Nanobody variants against the UPF0738 protein GTNG_0708

The target was the UPF0738 protein GTNG_0708 from Geobacillus thermodenitrificans.

Target sequence: MSNKVTVERAERKDGRLWLYADNVPVPLVHVTPKRHMLVDSDALAFVYILETDDRFLYVIIPKQWWPELKAAFAEGEPIWLESEGMALELEQFGEELAYLLENIRDNANYGETFEQAVQEVFFAE

Starting nanobody, numbered sequentially along the chain: QLQLVESGGGLVQAGGSMRLSCAASRNVIRDIVGWHRQAPGKQRELVAKIVIGIKKYADSVKGRFTISRDNTKNTVYLQMNSLKVEDTAVYYCAAYSISRDTTYWGQGTQVTVSS

In silico complex, binder last:
Amino acid sequence: MSNKVTVERAERKDGRLWLYADNVPVPLVHVTPKRHMLVDSDALAFVYILETDDRFLYVIIPKQWWPELKAAFAEGEPIWLESEGMALELEQFGEELAYLLENIRDNANYGETFEQAVQEVFFAE
Amino acid sequence: QLQLVESGGGLVQAGGSMRLSCAASRNVIRDIVGWHRQAPGKQRELVAKIVIGIKKYADSVKGRFTISRDNTKNTVYLQMNSLKVEDTAVYYCAAYSISRDTTYWGQGTQVTVSS
Repeated sequence: MSNKVTVERAERKDGRLWLYADNVPVPLVHVTPKRHMLVDSDALAFVYILETDDRFLYVIIPKQWWPELKAAFAEGEPIWLESEGMALELEQFGEELAYLLENIRDNANYGETFEQAVQEVFFAE
Repeated sequence: QLQLVESGGGLVQAGGSMRLSCAASRNVIRDIVGWHRQAPGKQRELVAKIVIGIKKYADSVKGRFTISRDNTKNTVYLQMNSLKVEDTAVYYCAAYSISRDTTYWGQGTQVTVSS
């Protein structure tokens, strides 16, 4: 079973950004948000880490959903994962994304393609 | 915990320009920092905001106002050009701390645009 949980749809409503995935291998009630994000530069994705009883799961947010992510981030909206009728807030998402965006913009070398994609979506006027 | 001090307001003729400053007591790069304004008898409204390098403007000021930041001085600016009498208001700096889920406000600075 894959440790990757790919977001298949994102939607802003009721003051939240909802991320939908249908391949979460356990009920969300058994999942802990780890308050940490990574970059997968080859996949052009942001990654949020979840913990289950025995392993980590990686919520993959590919570039196609970054416009919704930008909009929620700019408004300070919380990010929620929905799977099979259950919901889980991805805690500290805004803080982790802010840290990553600052690093990508100012100091880090994440690869030219990834950095250009971030510039295009998040920093274009 | 976070103090914000606005400056740069005053009296200006319509068509003129003015720059407001918001000095923060700490680094606010990762906070959502914005300018709001309140005209007499009206609700306070967002004018512009910035987080990292992401900027957003109210429709009424697009193309005339520019928000910017100087990280070495912990200061956020609002450059206001082509001022109109309708821009007359008290302008407030606000910073939303994502980590504390709290908004901090400055005391405001008066901008008066005369015809």

All structures and binding effects described here were predicted by computation, and experiments might show something different.

The first step was Ile98Phe in the binder's CDR3, where isoleucine rested against target Gly94. The variant was far superior by the score and became the parent sequence. Phenylalanine kept that contact and added target Phe73, Gly76 and Glu95. Glycines leave the backbone exposed, so a broad, flat ring probably covered this surface better than a branched chain.

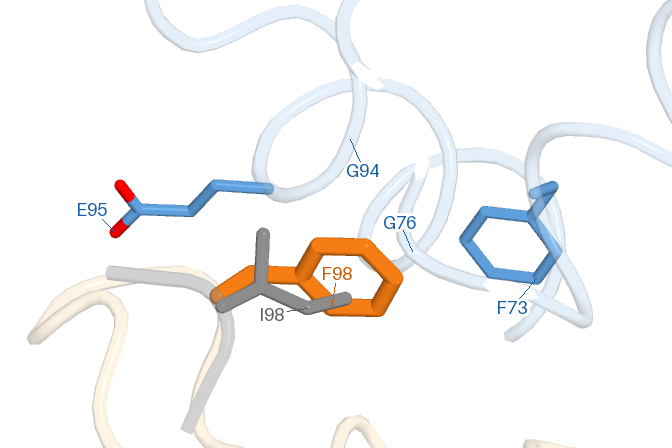
Ile98Phe with target Phe73, Gly76, Gly94 and Glu95, showing the old side chain in gray, the new one in orange and target residues in blue. In every panel, a dashed line is a polar contact in that particular model; some don't hold up in repeat predictions, and the text doesn't count them.

Gly53Phe changed a CDR2 glycine that only grazed target Arg105 and Phe123. It was predicted to be neutral, and the parent sequence stayed. The ring lay against both residues, but binder Ile52 lost target Glu102, binder Ile54 lost Phe123, and binder Lys56 lost its salt bridge to Glu75. The gains and losses may have cancelled.

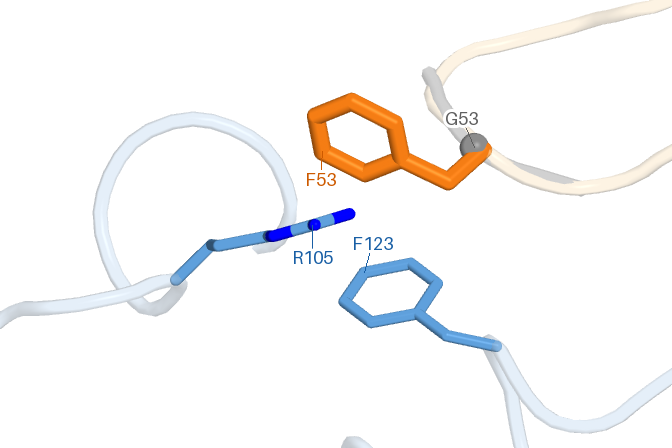
Gly53Phe beside target Arg105 and Phe123.

Ile29Val/Asp31Met altered CDR1, where Ile29 touched target Glu102 and Asp31 had no lasting partner on the target. The pair was level with the parent sequence by the score and was not kept. Val29 still met Glu102, Met31 found no regular contact, and binder Arg30 gained a salt bridge to target Glu95. This step alone could not separate the two changes.

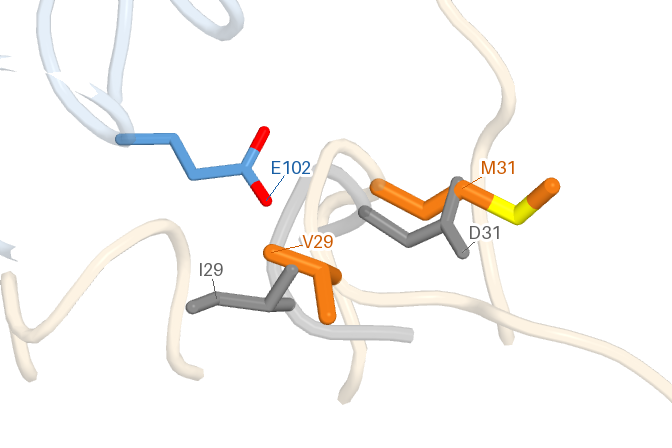
Ile29Val/Asp31Met with target Glu102.

Ile29Val was then made alone, shortening the side chain that touched target Glu102. This change was predicted to be beneficial and was carried forward. Valine only brushed Glu102, while binder Arg30, already salt-bridged to that glutamate, now also lay against it. The smaller residue may have let the arginine settle closer. By comparison, Asp31Met appeared to have offset the benefit in the previous step.

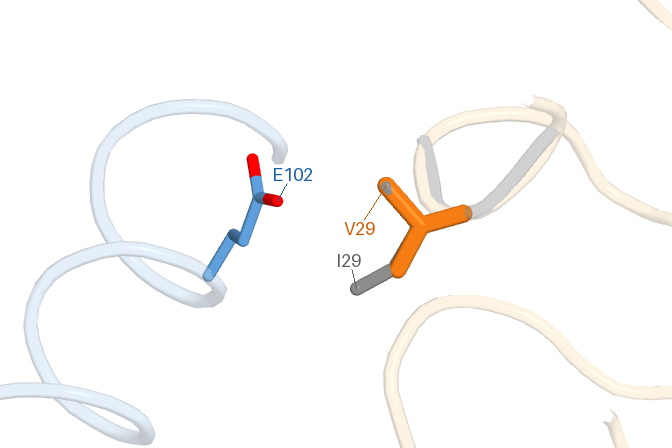
Ile29Val next to target Glu102.

Ile54Trp replaced a CDR2 isoleucine that sat among target Lys70, Phe73, Phe122 and Phe123. By the score it was inferior to the parent sequence, and it was dropped. The binder was modelled in a different pose, with tryptophan against target Phe73, Gly94, Glu95 and Ala98. The indole was probably too large for the site that had held isoleucine.

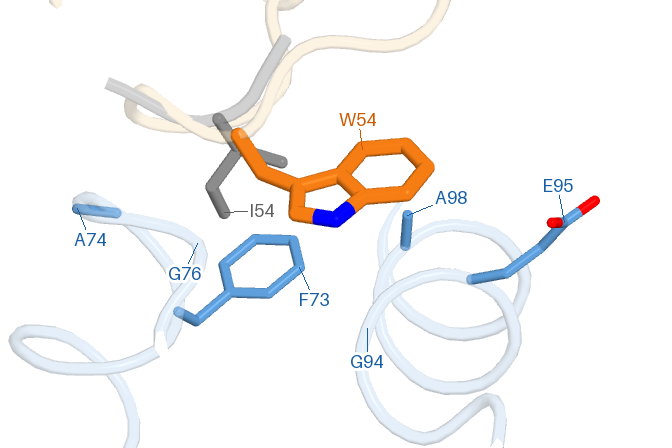
Ile54Trp, with the old binder laid onto the new pose, near target Phe73, Gly94, Glu95 and Ala98.

Phe98Leu exchanged the CDR3 ring that covered target Phe73, Gly76, Gly94 and Glu95. The prediction was strongly deleterious, so phenylalanine stayed. Leucine held the other contacts but missed Gly76, as the original isoleucine had. Since both aliphatic residues fared much worse than phenylalanine, the reach and shape of the ring seemed to matter beyond hydrophobicity alone.

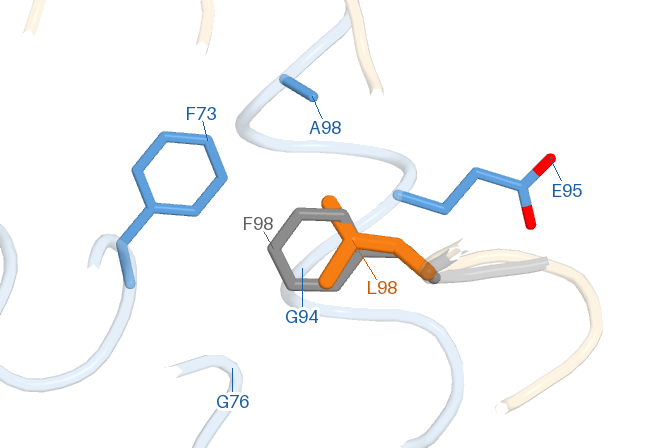
Phe98Leu among target Phe73, Gly76, Gly94, Glu95 and Ala98.

Gly53Val/Tyr96Phe involved two light contacts, those of binder Gly53 with target Arg105 and Phe123 and of CDR3 Tyr96 with target Gly76. Together the changes were predicted to be neutral, and the variant was set aside. Both new side chains made fuller contact with those partners, but binder Ile52 lost target Leu101, and binder Ile54 lost Lys70 and Phe123. Contact at position 53 again seemed to come at its neighbors' expense.

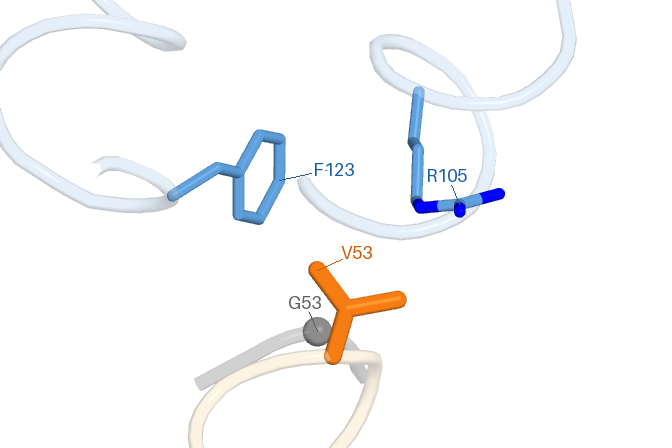
Gly53Val, one change of the pair, with target Arg105 and Phe123.

Lys49His changed a CDR2 lysine that formed a hydrogen bond to the backbone of target Ala74 and a salt bridge with Glu75. The result was far inferior by the score, and lysine was retained. The binder could no longer be placed reliably, so no new contacts could be assigned. Histidine is shorter and mostly uncharged, and it probably could not reproduce these interactions at the end of the target helix.

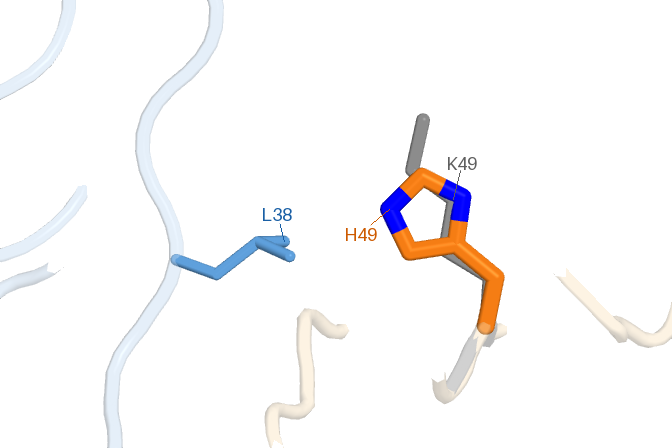
Lys49His, with the old binder laid onto the new pose and target Leu38 drawn.

In Lys56Thr/Tyr96Phe, the old CDR2 lysine had a salt bridge to target Glu75, and the tyrosine skimmed target Gly76. This variant was superior by the score and became the parent sequence. Thr56 gave up the bridge and made only slight contact with target Ala74, while Phe96 rested more fully on Gly76. Removing the hydroxyl may have let the ring sit closer, and Lys56 may have been dispensable because binder Lys49 also paired with Glu75. Neither change was tried alone, so the credit belonged to the pair.

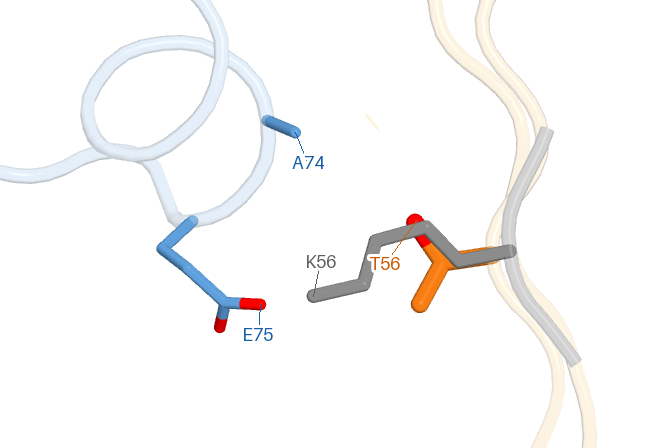
Lys56Thr near target Ala74 and Glu75.

Gly53Val was next made by itself, at the glycine lying just within reach of target Arg105 and Phe123. Its predicted effect was neutral, and glycine remained. Valine pressed against both residues, and binder framework Arg69 was no longer near the like charge of Arg105, but binder Ile54 lost target Lys70. This looked like another even trade.

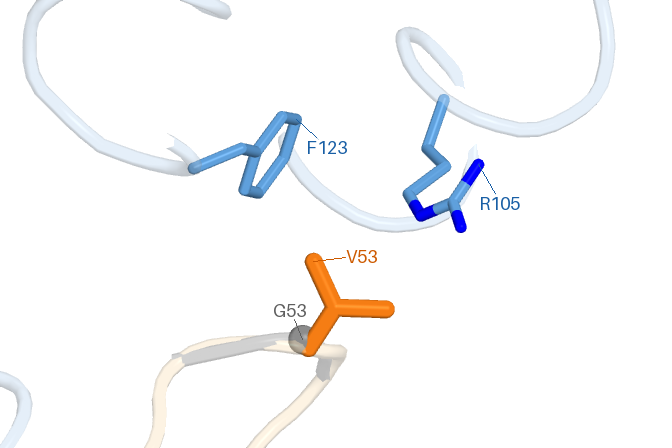
Gly53Val beside target Arg105 and Phe123.

Lys55Ile changed a CDR2 lysine with no persistent target contact. It was predicted to be deleterious and was not adopted. Isoleucine made no lasting contact either. Elsewhere, binder Ile52 gained target Arg105 and binder Ser99 lost target Glu95, shifts that did not clearly explain the result.

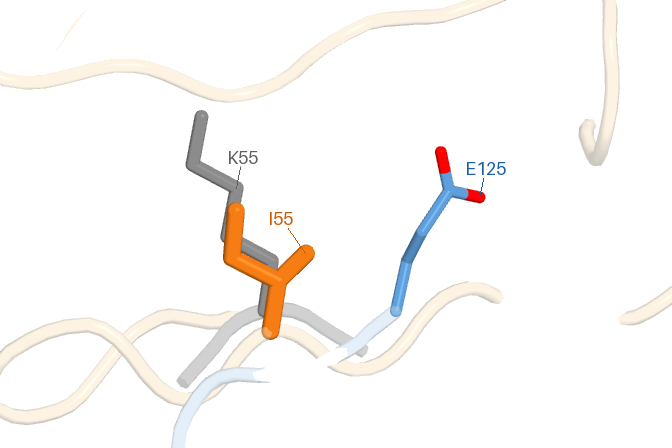
Lys55Ile with target Glu125.

Ile32Leu moved the branch point of a CDR1 side chain that lightly touched target Phe73, Ala74, Glu75 and Gly76. The variant was inferior by the score, leaving the parent sequence in place. Leucine lay against Ala74 and Glu75, binder Arg30 bridged to target Glu95, binder Ser99 gained a backbone hydrogen bond to target Gln92, and binder Arg69 was no longer close to target Arg105. However, binder Lys49 lost its hydrogen bond to Ala74. Leucine may have crowded that bond, at a cost exceeding the gains.

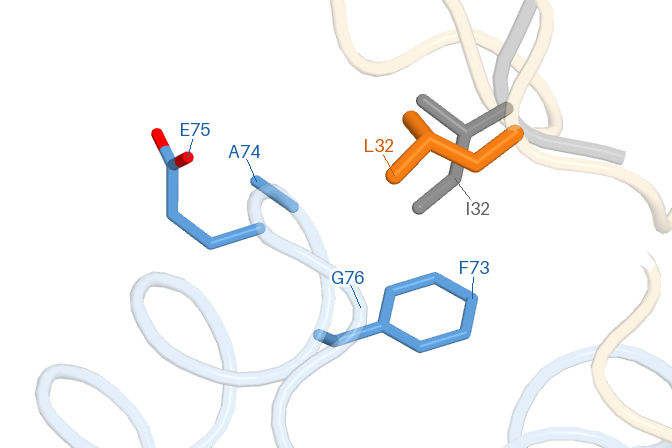
Ile32Leu alongside target Phe73, Ala74, Glu75 and Gly76.

Arg30Phe/Ile32Asn changed that same isoleucine together with the CDR1 arginine, which ran along target Ala98, Tyr99 and Glu102 and was salt-bridged to the glutamate. The pair was predicted to be strongly deleterious and was discarded. The modelled placement was too uncertain to give contacts. Loss of the charge pair was a plausible cause, but the polar residue at position 32 could also have contributed.

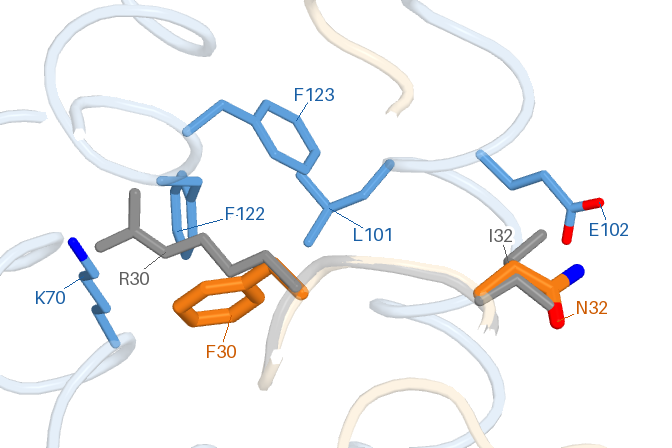
Arg30Phe/Ile32Asn, with the old binder laid onto the new pose, and target Lys70, Leu101, Glu102, Phe122 and Phe123.

Ile54Gly removed the side chain lodged among target Lys70, Phe73, Phe122 and Phe123. By the score this was far inferior, and isoleucine stayed. Glycine made no sustained contact. Binder Val51 gained target Ala74 and binder Ile52 traded Ala98 for Arg105, while the hydrogen bond from binder Lys49 to Ala74 disappeared. Taken with the tryptophan result, this suggested that the largely aromatic site needed filling by a side chain of moderate size.

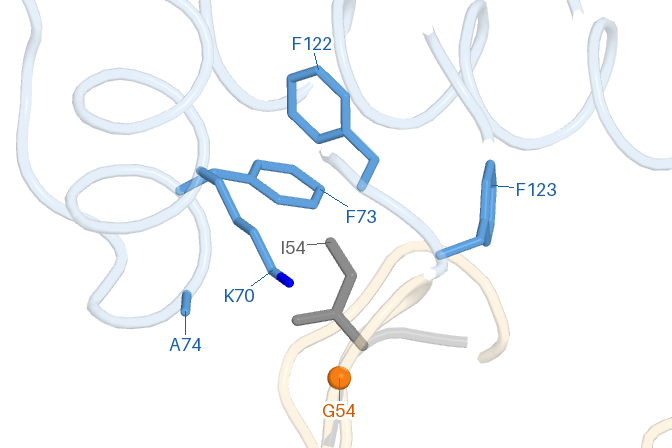
Ile54Gly among target Lys70, Phe73, Ala74, Phe122 and Phe123.

Asp31Gln/Gly53Ala altered the aspartate that had no regular target partner and the glycine that grazed target Arg105 and Phe123. The combination was predicted to be deleterious and was left behind. Gln31 likewise had no partner, while Ala53 met Arg105 and Phe123. Binder Arg30, Ile52 and Ser99 gained interactions with target Glu95, Arg105 and Gln92, respectively, and binder Arg69 was no longer near Arg105. These contacts did not explain the decline. The earlier Asp31Met result hinted at a cost of losing the aspartate, but neither change here was isolated.

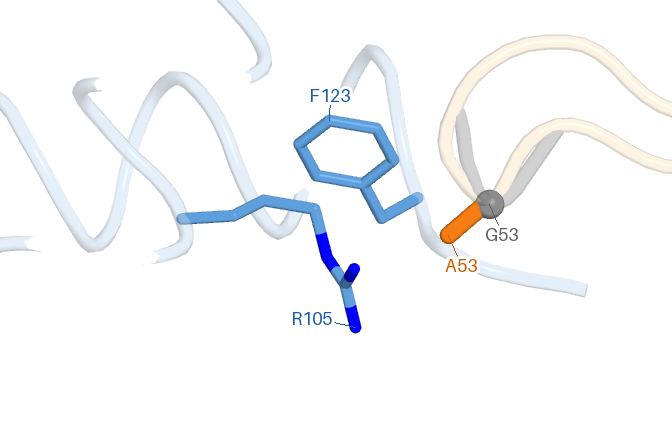
Gly53Ala with target Arg105 and Phe123.

Lys55Thr put a small polar residue in place of the CDR2 lysine that lacked a stable target contact. The variant was far inferior by the score and was not kept. Threonine also had no stable contact, and binder Lys49 lost its hydrogen bond to target Ala74. Both threonine and isoleucine remove a positive charge and branch close to the backbone, so either attraction to this acidic target or the local shape of CDR2 may have suffered.

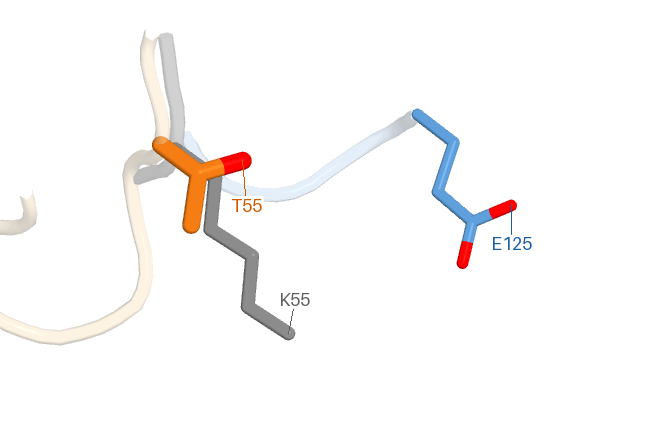
Lys55Thr with target Glu125.

The best design overall was Ile29Val/Lys56Thr/Tyr96Phe/Ile98Phe. It was far superior to the start by the score, and its interface was predicted with confidence.

Final sequence: QLQLVESGGGLVQAGGSMRLSCAASRNVVRDIVGWHRQAPGKQRELVAKIVIGIKTYADSVKGRFTISRDNTKNTVYLQMNSLKVEDTAVYYCAAFSFSRDTTYWGQGTQVTVSS

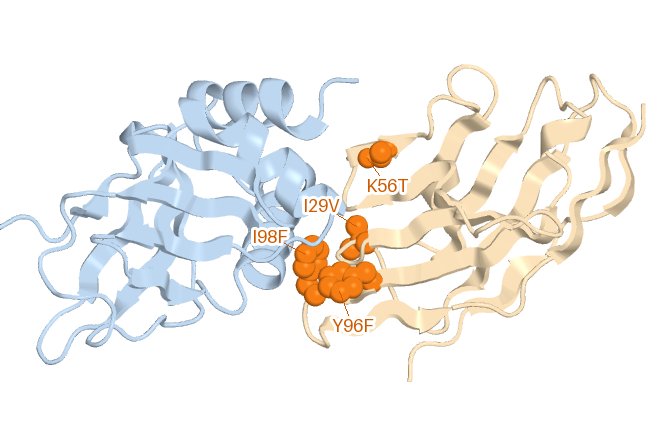
The whole final complex, with the target in pale blue, the binder in pale orange and the side chains that differ from the start as orange spheres.

Against this target, the predictions favored hydrophobic coverage around target Phe73, flanked by positive charges that met glutamates. In CDR3 that meant an aromatic ring at position 98, spanning target Phe73, Gly76, Gly94 and Glu95. In CDR2 it meant a medium-sized hydrophobic residue at position 54, against target Lys70, Phe73, Phe122 and Phe123, alongside binder Val51 and Ile52, which were never varied. The favored charges were binder Lys49, reaching target Ala74 and Glu75, and probably binder Arg30, reaching Glu102 with the smaller Val29 beside it. Binder Thr56 and Phe96 were favored as a pair.

The predictions argued against isoleucine or leucine at binder position 98, glycine or tryptophan at 54, and histidine at 49, and adding bulk at 53 brought no net gain. They also favored keeping binder Ile32, Lys55 and possibly Asp31, even though these residues made little or no direct contact with the target.